A lone tryptophan, set in a helix, is the most distinctive residue at this site on a bacterial phage tail assembly protein. Our binder is a nanobody, numbered sequentially along its chain. Structures and outcomes alike are computed, with no assay behind them.

Target: MTFDKRLSATIELEFPIEIAGVAVKSVTMRRPKVRDEVAMQRIKGTPSDQAAWLLATLCELAPDEFEQLDAVDSDRLMEQYLAFKGKALSQGSAEE

Starting design: QVQLVESGGGSVQAGGSLRLSCAASGNTSNIRTIGWFRQAPGKEREGVAALRFRGGKMYYADSVKGRFTVSLDNAKNTVYLQMNSLKPEDTALYYCAAKVLYDSDYENELTSARYWGQGTQVTVSA

Each step changes the binder and is compared with the parent, the best design so far. The starting design has no reliably predicted placement on the target.

## Step 1: position 59

Swapping tyrosine 59 to leucine, in CDR2, puts the design above the parent in predicted binding. A pose emerges, with leucine against the target's strand residues Ile19, Val22 and Val24. Its branched, nonpolar side chain plausibly suits this greasy patch. Leu59 is carried forward.

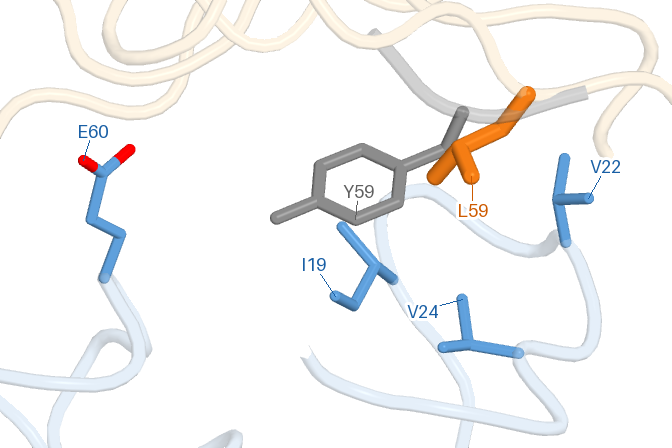
Tyrosine 59 to leucine near the target's Ile19, Val22 and Val24, with the old side chain gray, the new orange and target residues blue. In every panel, a dashed line is a polar contact in that particular model; the description keeps to bonds found in a majority of the models.

## Step 2: position 59

Predicted affinity decreases on swapping leucine 59 to asparagine, and the pose becomes uncertain. Asparagine is similar in size but polar, so the target's hydrophobic patch probably offers little in return for stripping water from its amide.

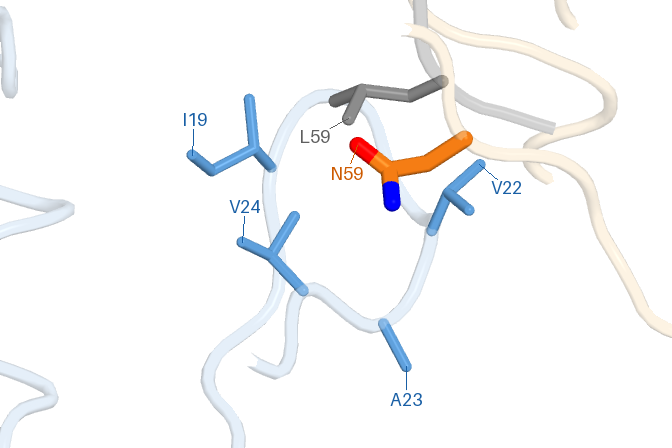
Leucine 59 to asparagine beside the target's Ile19, Val22 and Val24.

## Step 3: position 33

With threonine 33 to serine, in CDR1, the modelled grip is much weaker. Threonine only grazes the target's Ala20, yet removing one methyl leaves no dependable pose. So light a contact does not explain the loss.

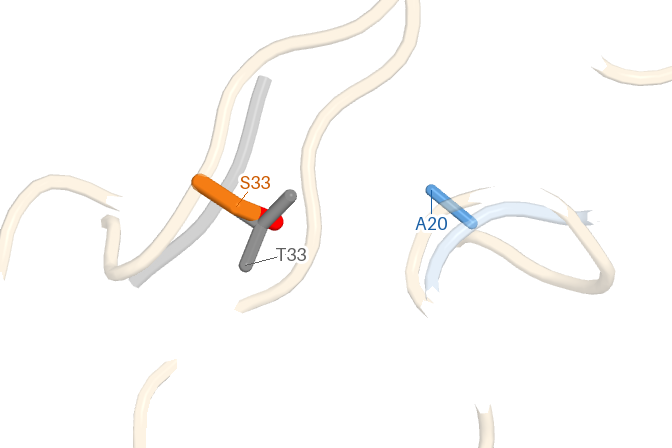
Threonine 33 to serine, overlaid on the parent's pose near the target's Ala20.

## Step 4: position 107

The glutamate 107 to leucine variant, in CDR3, has lower predicted affinity than the parent. Glutamate makes no lasting target contact and the variant cannot be placed reliably, so the cause is unclear.

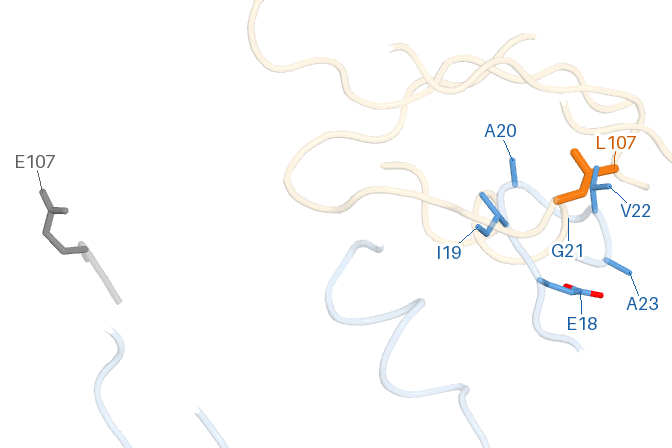
Glutamate 107 to leucine, overlaid on the parent's pose, with target residues Glu18 to Ala23.

## Step 5: positions 107 and 112

Two swaps, glutamate 107 to threonine and serine 112 to isoleucine, together lift predicted binding above the parent's. Thr107 still has no steady partner, while Ile112 rests against the target's Asp64, which serine only brushed.

The binder's Arg114 gains a salt bridge to Asp64, and its Asn108 trades packing on the target's Ile43 for a hydrogen bond to the Lys44 backbone. The binder's Arg32 loses its bond to the target's Glu60 backbone. Neither swap can be credited alone, and both are kept.

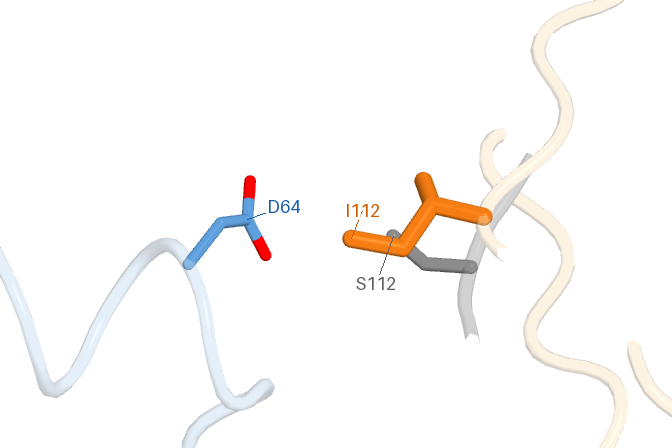
Serine 112 to isoleucine beside the target's Asp64.

## Step 6: position 59

Computed affinity falls sharply on returning leucine 59 to tyrosine. The pose is again unresolved, suggesting that the target's Ile19, Val22 and Val24 suit a compact aliphatic group better than a large ring, even with the new CDR3.

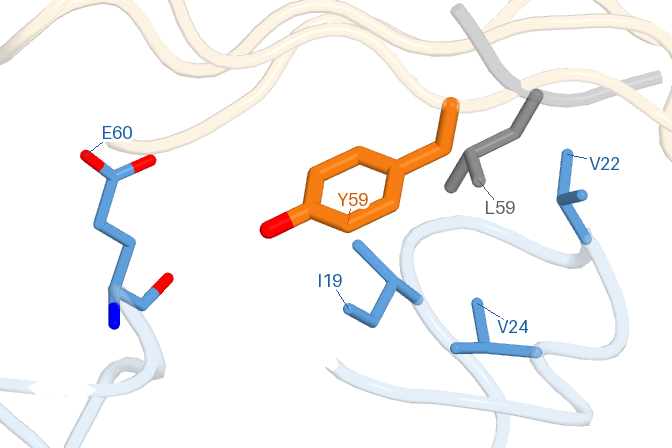
Leucine 59 to tyrosine near the target's Ile19, Val22 and Val24.

## Step 7: position 50

The alanine 50 to threonine form, changed in CDR2, is predicted to hold far less tightly. Alanine just reaches the target's Ala20, and threonine yields no trustworthy pose. There may be no room for a branched side chain.

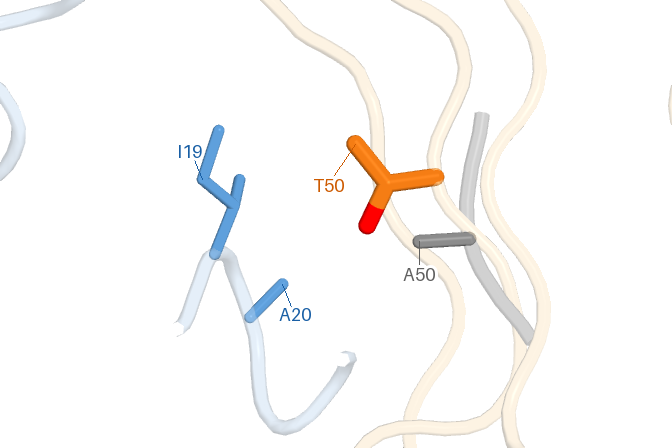
Alanine 50 to threonine by the target's Ile19 and Ala20.

## Step 8: position 101

For leucine 101 to arginine, in CDR3, predicted affinity is far below the parent's. Leucine lies against the target's Ala62, whereas arginine leaves the placement uncertain. Although the site is acidic, this spot seems to call for nonpolar contact.

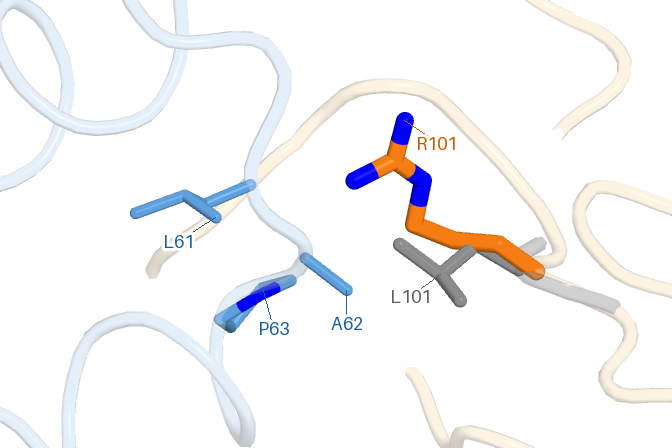
Leucine 101 to arginine near the target's Leu61, Ala62 and Pro63.

## Step 9: position 55

Swapping glycine 55 to serine, in CDR2, ranks above the parent in modelled binding. Glycine scarcely meets the target's Glu60, but serine hydrogen-bonds to it through both side chain and backbone.

The binder's Arg52 shifts its packing from the target's Ile19 to Glu60, and its Arg54 adds a backbone hydrogen bond to that glutamate. The binder's Asn108 also regains the target's Ile43. The benefit may come from the whole loop settling around Glu60. Ser55 joins the parent.

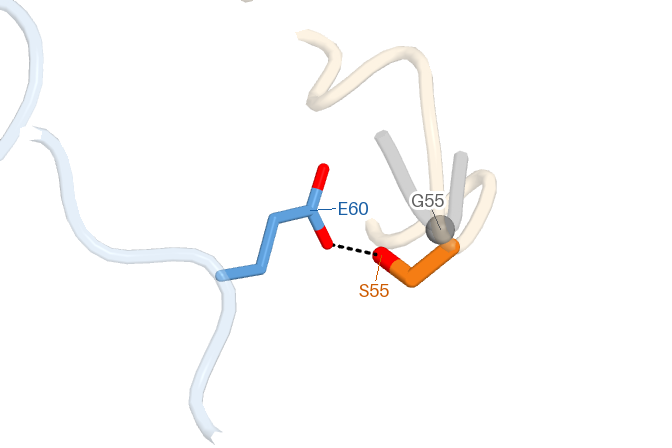
Glycine 55 to serine beside the target's Glu60.

## Step 10: position 108

Expected affinity drops steeply with asparagine 108 to phenylalanine, in CDR3. Asparagine touches the target's Ile43 and bonds to its Lys44 backbone. The ring instead lies against the target's Ala52, Trp53, Pro63 and Phe66, while the binder's Arg52 returns to the target's Ile19. The new packing looks attractive, but may come at the cost of a less favorable pose.

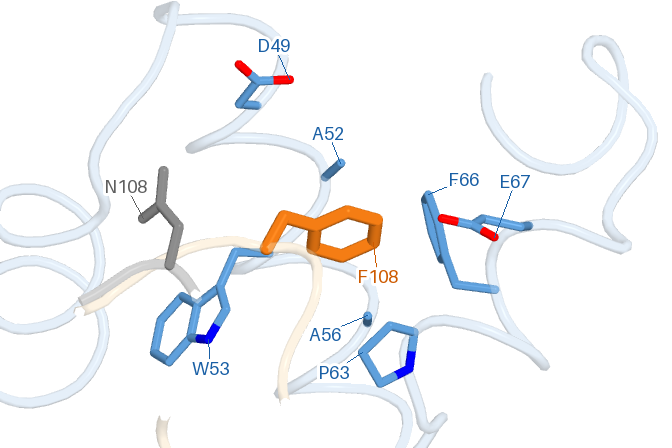
Asparagine 108 to phenylalanine near the target's Ala52, Trp53, Pro63 and Phe66, with the old binder overlaid on the new pose.

## Step 11: position 99

With lysine 99 to tyrosine, in CDR3, the computed grip loosens. Lysine forms salt bridges with the target's Asp64 and Glu65, while tyrosine leans on its Ala20.

The binder's Arg52 picks up Glu65 and Ile19 but releases the target's Cys59 backbone. The binder's Phe37 gains a contact, and its Leu101 and Tyr106 lose theirs with the target's Ala62 and Arg42. The rearrangement apparently cannot make up for the missing charge.

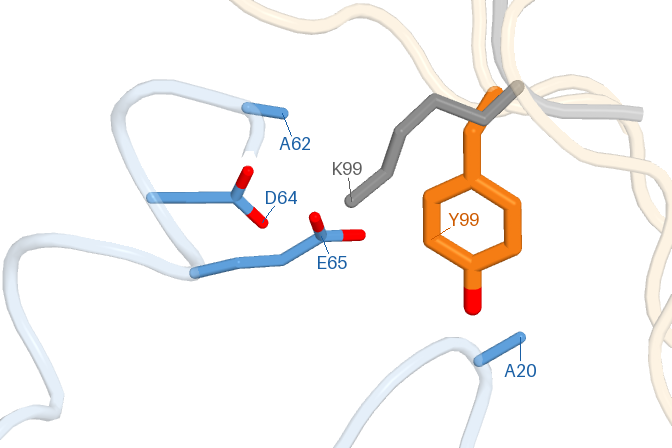
Lysine 99 to tyrosine among the target's Ala20, Asp64 and Glu65.

## Step 12: position 110

The leucine 110 to tyrosine variant, in CDR3, exceeds the parent in predicted affinity. Both side chains meet the target's Pro63, and the binder's Leu101 now moves there from Ala62. Aromatic rings often stack well on proline, which may contribute. Tyr110 is retained.

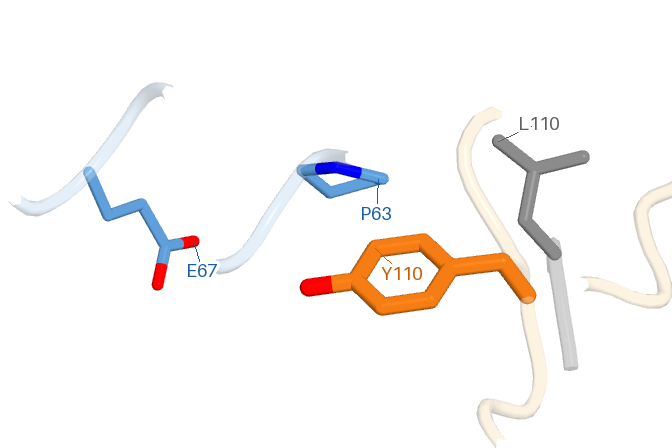
Leucine 110 to tyrosine beside the target's Pro63 and Glu67.

## Step 13: position 35

Swapping glycine 35 to tyrosine, in CDR1, places the design far below the parent in predicted binding. Glycine lies just within reach of the target's Ala20, and with tyrosine no clear pose remains. Crowding is a likely cause.

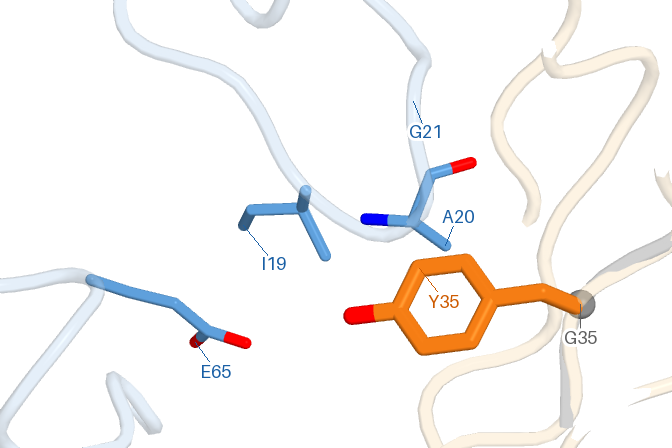
Glycine 35 to tyrosine, overlaid on the parent's pose near the target's Ile19, Ala20 and Gly21.

## Step 14: position 110

Modelled affinity declines with tyrosine 110 to phenylalanine. The ring still sits on the target's Pro63, so stacking alone cannot account for tyrosine's advantage. The hydroxyl seems to matter, though the contacts do not show how.

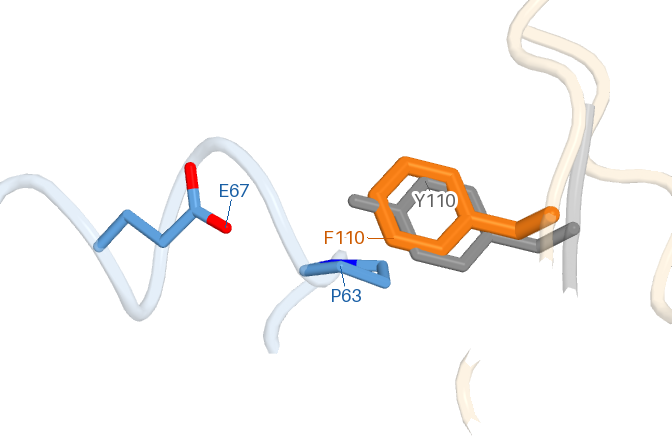
Tyrosine 110 to phenylalanine beside the target's Pro63 and Glu67.

## Step 15: position 106

The tyrosine 106 to proline form, changed in CDR3, is predicted to grip about as tightly as the parent. Packing against the target's Arg42 gives way to a glancing touch on its Lys44, so the Arg42 contact appears dispensable. The parent keeps tyrosine.

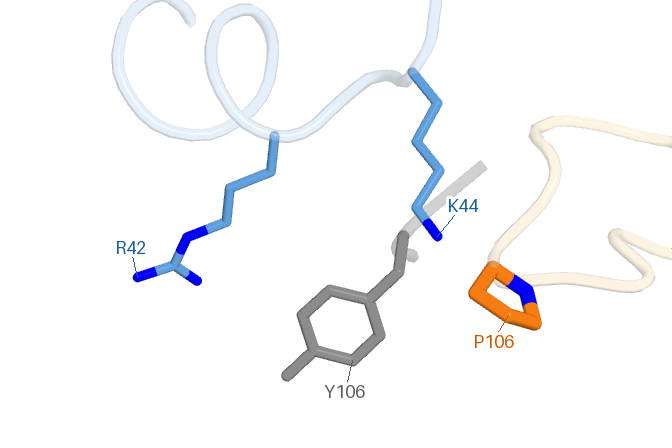
Tyrosine 106 to proline near the target's Arg42 and Lys44.

## Step 16: position 99

For lysine 99 to valine, computed affinity is much reduced. Short, uncharged valine finds no steady partner, and the salt bridges to the target's Asp64 and Glu65 vanish. The binder's Phe37 gains the target's Gly21, apparently little compensation. Both replacements of this lysine point to the value of its charge and reach.

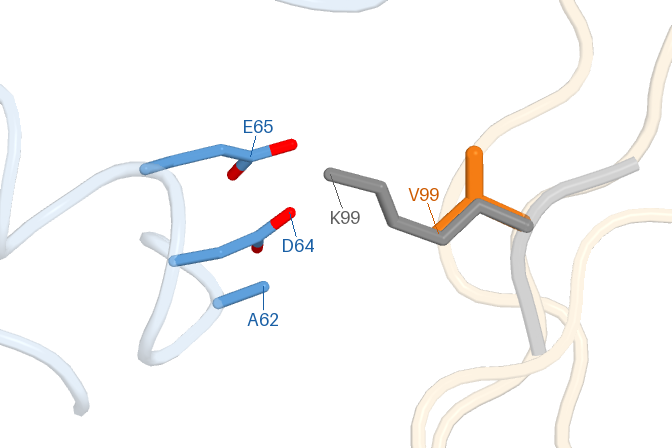
Lysine 99 to valine near the target's Ala62, Asp64 and Glu65.

## Step 17: position 109

Swapping glutamate 109 to asparagine, in CDR3, leaves predicted binding roughly level with the parent's. Neither residue holds a target contact, and the neighboring Asn108 lets go of the target's Ile43 at no evident cost. The swap is not kept.

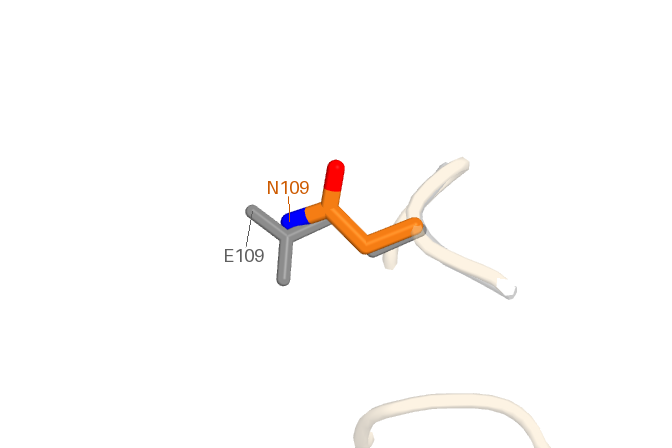
Glutamate 109 to asparagine, with no target residue close enough to draw.

## Step 18: position 55

Predicted affinity is about maintained with serine 55 to proline. Proline packs against the target's Glu60 in place of serine's hydrogen bonds. The binder's Lys57 gains a salt bridge to Glu60, its Arg32 meets the target's Ala62, and its Tyr106 bonds backbone to backbone with the target's Lys44. The binder's Asn108 and Arg114 lose Ile43 and Asp64, respectively.

Serine's bonds are therefore replaceable, and perhaps both residues help by being less flexible than glycine. Ser55 stays.

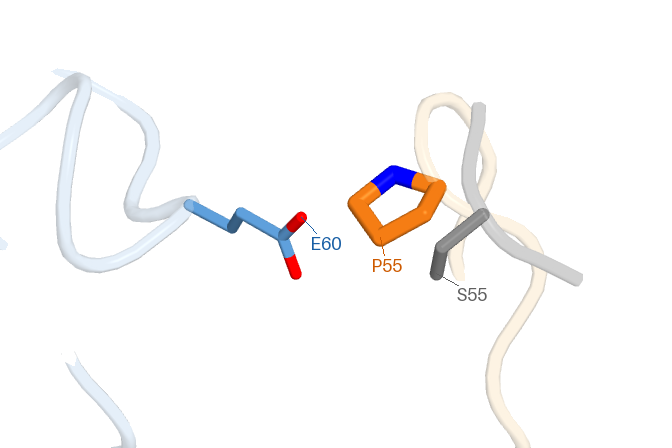
Serine 55 to proline beside the target's Glu60, with the old binder overlaid on the new pose.

## Step 19: positions 99 and 108

Combining lysine 99 to tyrosine with asparagine 108 to phenylalanine gives far weaker predicted binding. The parent's salt bridges to the target's Asp64 and Glu65 and its Ile43 contact give way to no convincing pose. Each swap was unfavorable alone, and neither rescues the other.

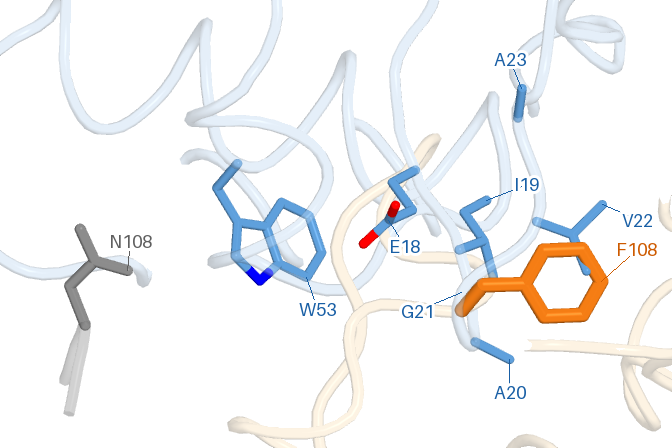
Asparagine 108 to phenylalanine in the double variant, overlaid on the parent's pose, with the target's Trp53 and Glu18 to Ala23.

## What the target asks of a binder

The best design comes from step 12 and carries Ser55, Leu59, Thr107, Tyr110 and Ile112. It is predicted to bind far better than the start, with a moderately confident interface.

Final design: QVQLVESGGGSVQAGGSLRLSCAASGNTSNIRTIGWFRQAPGKEREGVAALRFRSGKMLYADSVKGRFTVSLDNAKNTVYLQMNSLKPEDTALYYCAAKVLYDSDYTNEYTIARYWGQGTQVTVSA

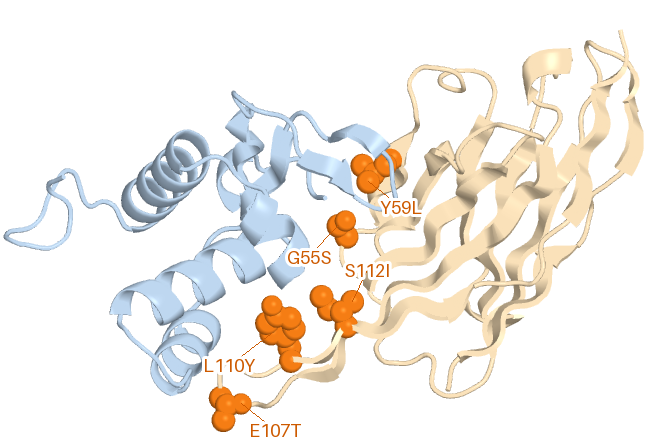
The final complex, target pale blue and binder pale orange, with side chains that differ from the start as orange spheres.

The predictions favor leucine at binder position 59, against the target's Ile19, Val22 and Val24, and lysine at 99, bridging Asp64 and Glu65. Around the target's Pro63 they favor leucine at 101 and tyrosine at 110. Its Glu60 is met by the binder's Arg52, Arg54 and a serine or proline at 55. The binder's Ile112 and Arg114 flank the target's Asp64, though their separate contributions are unknown.

They disfavor asparagine or tyrosine at binder position 59, loss of charge at 99, arginine at 101, leucine at 107 and phenylalanine at 108 or 110. Near the target's Ala20, they favor keeping the binder's Ala50 and Gly35 small and its Thr33 intact, since even lightly touching residues can be hard to replace.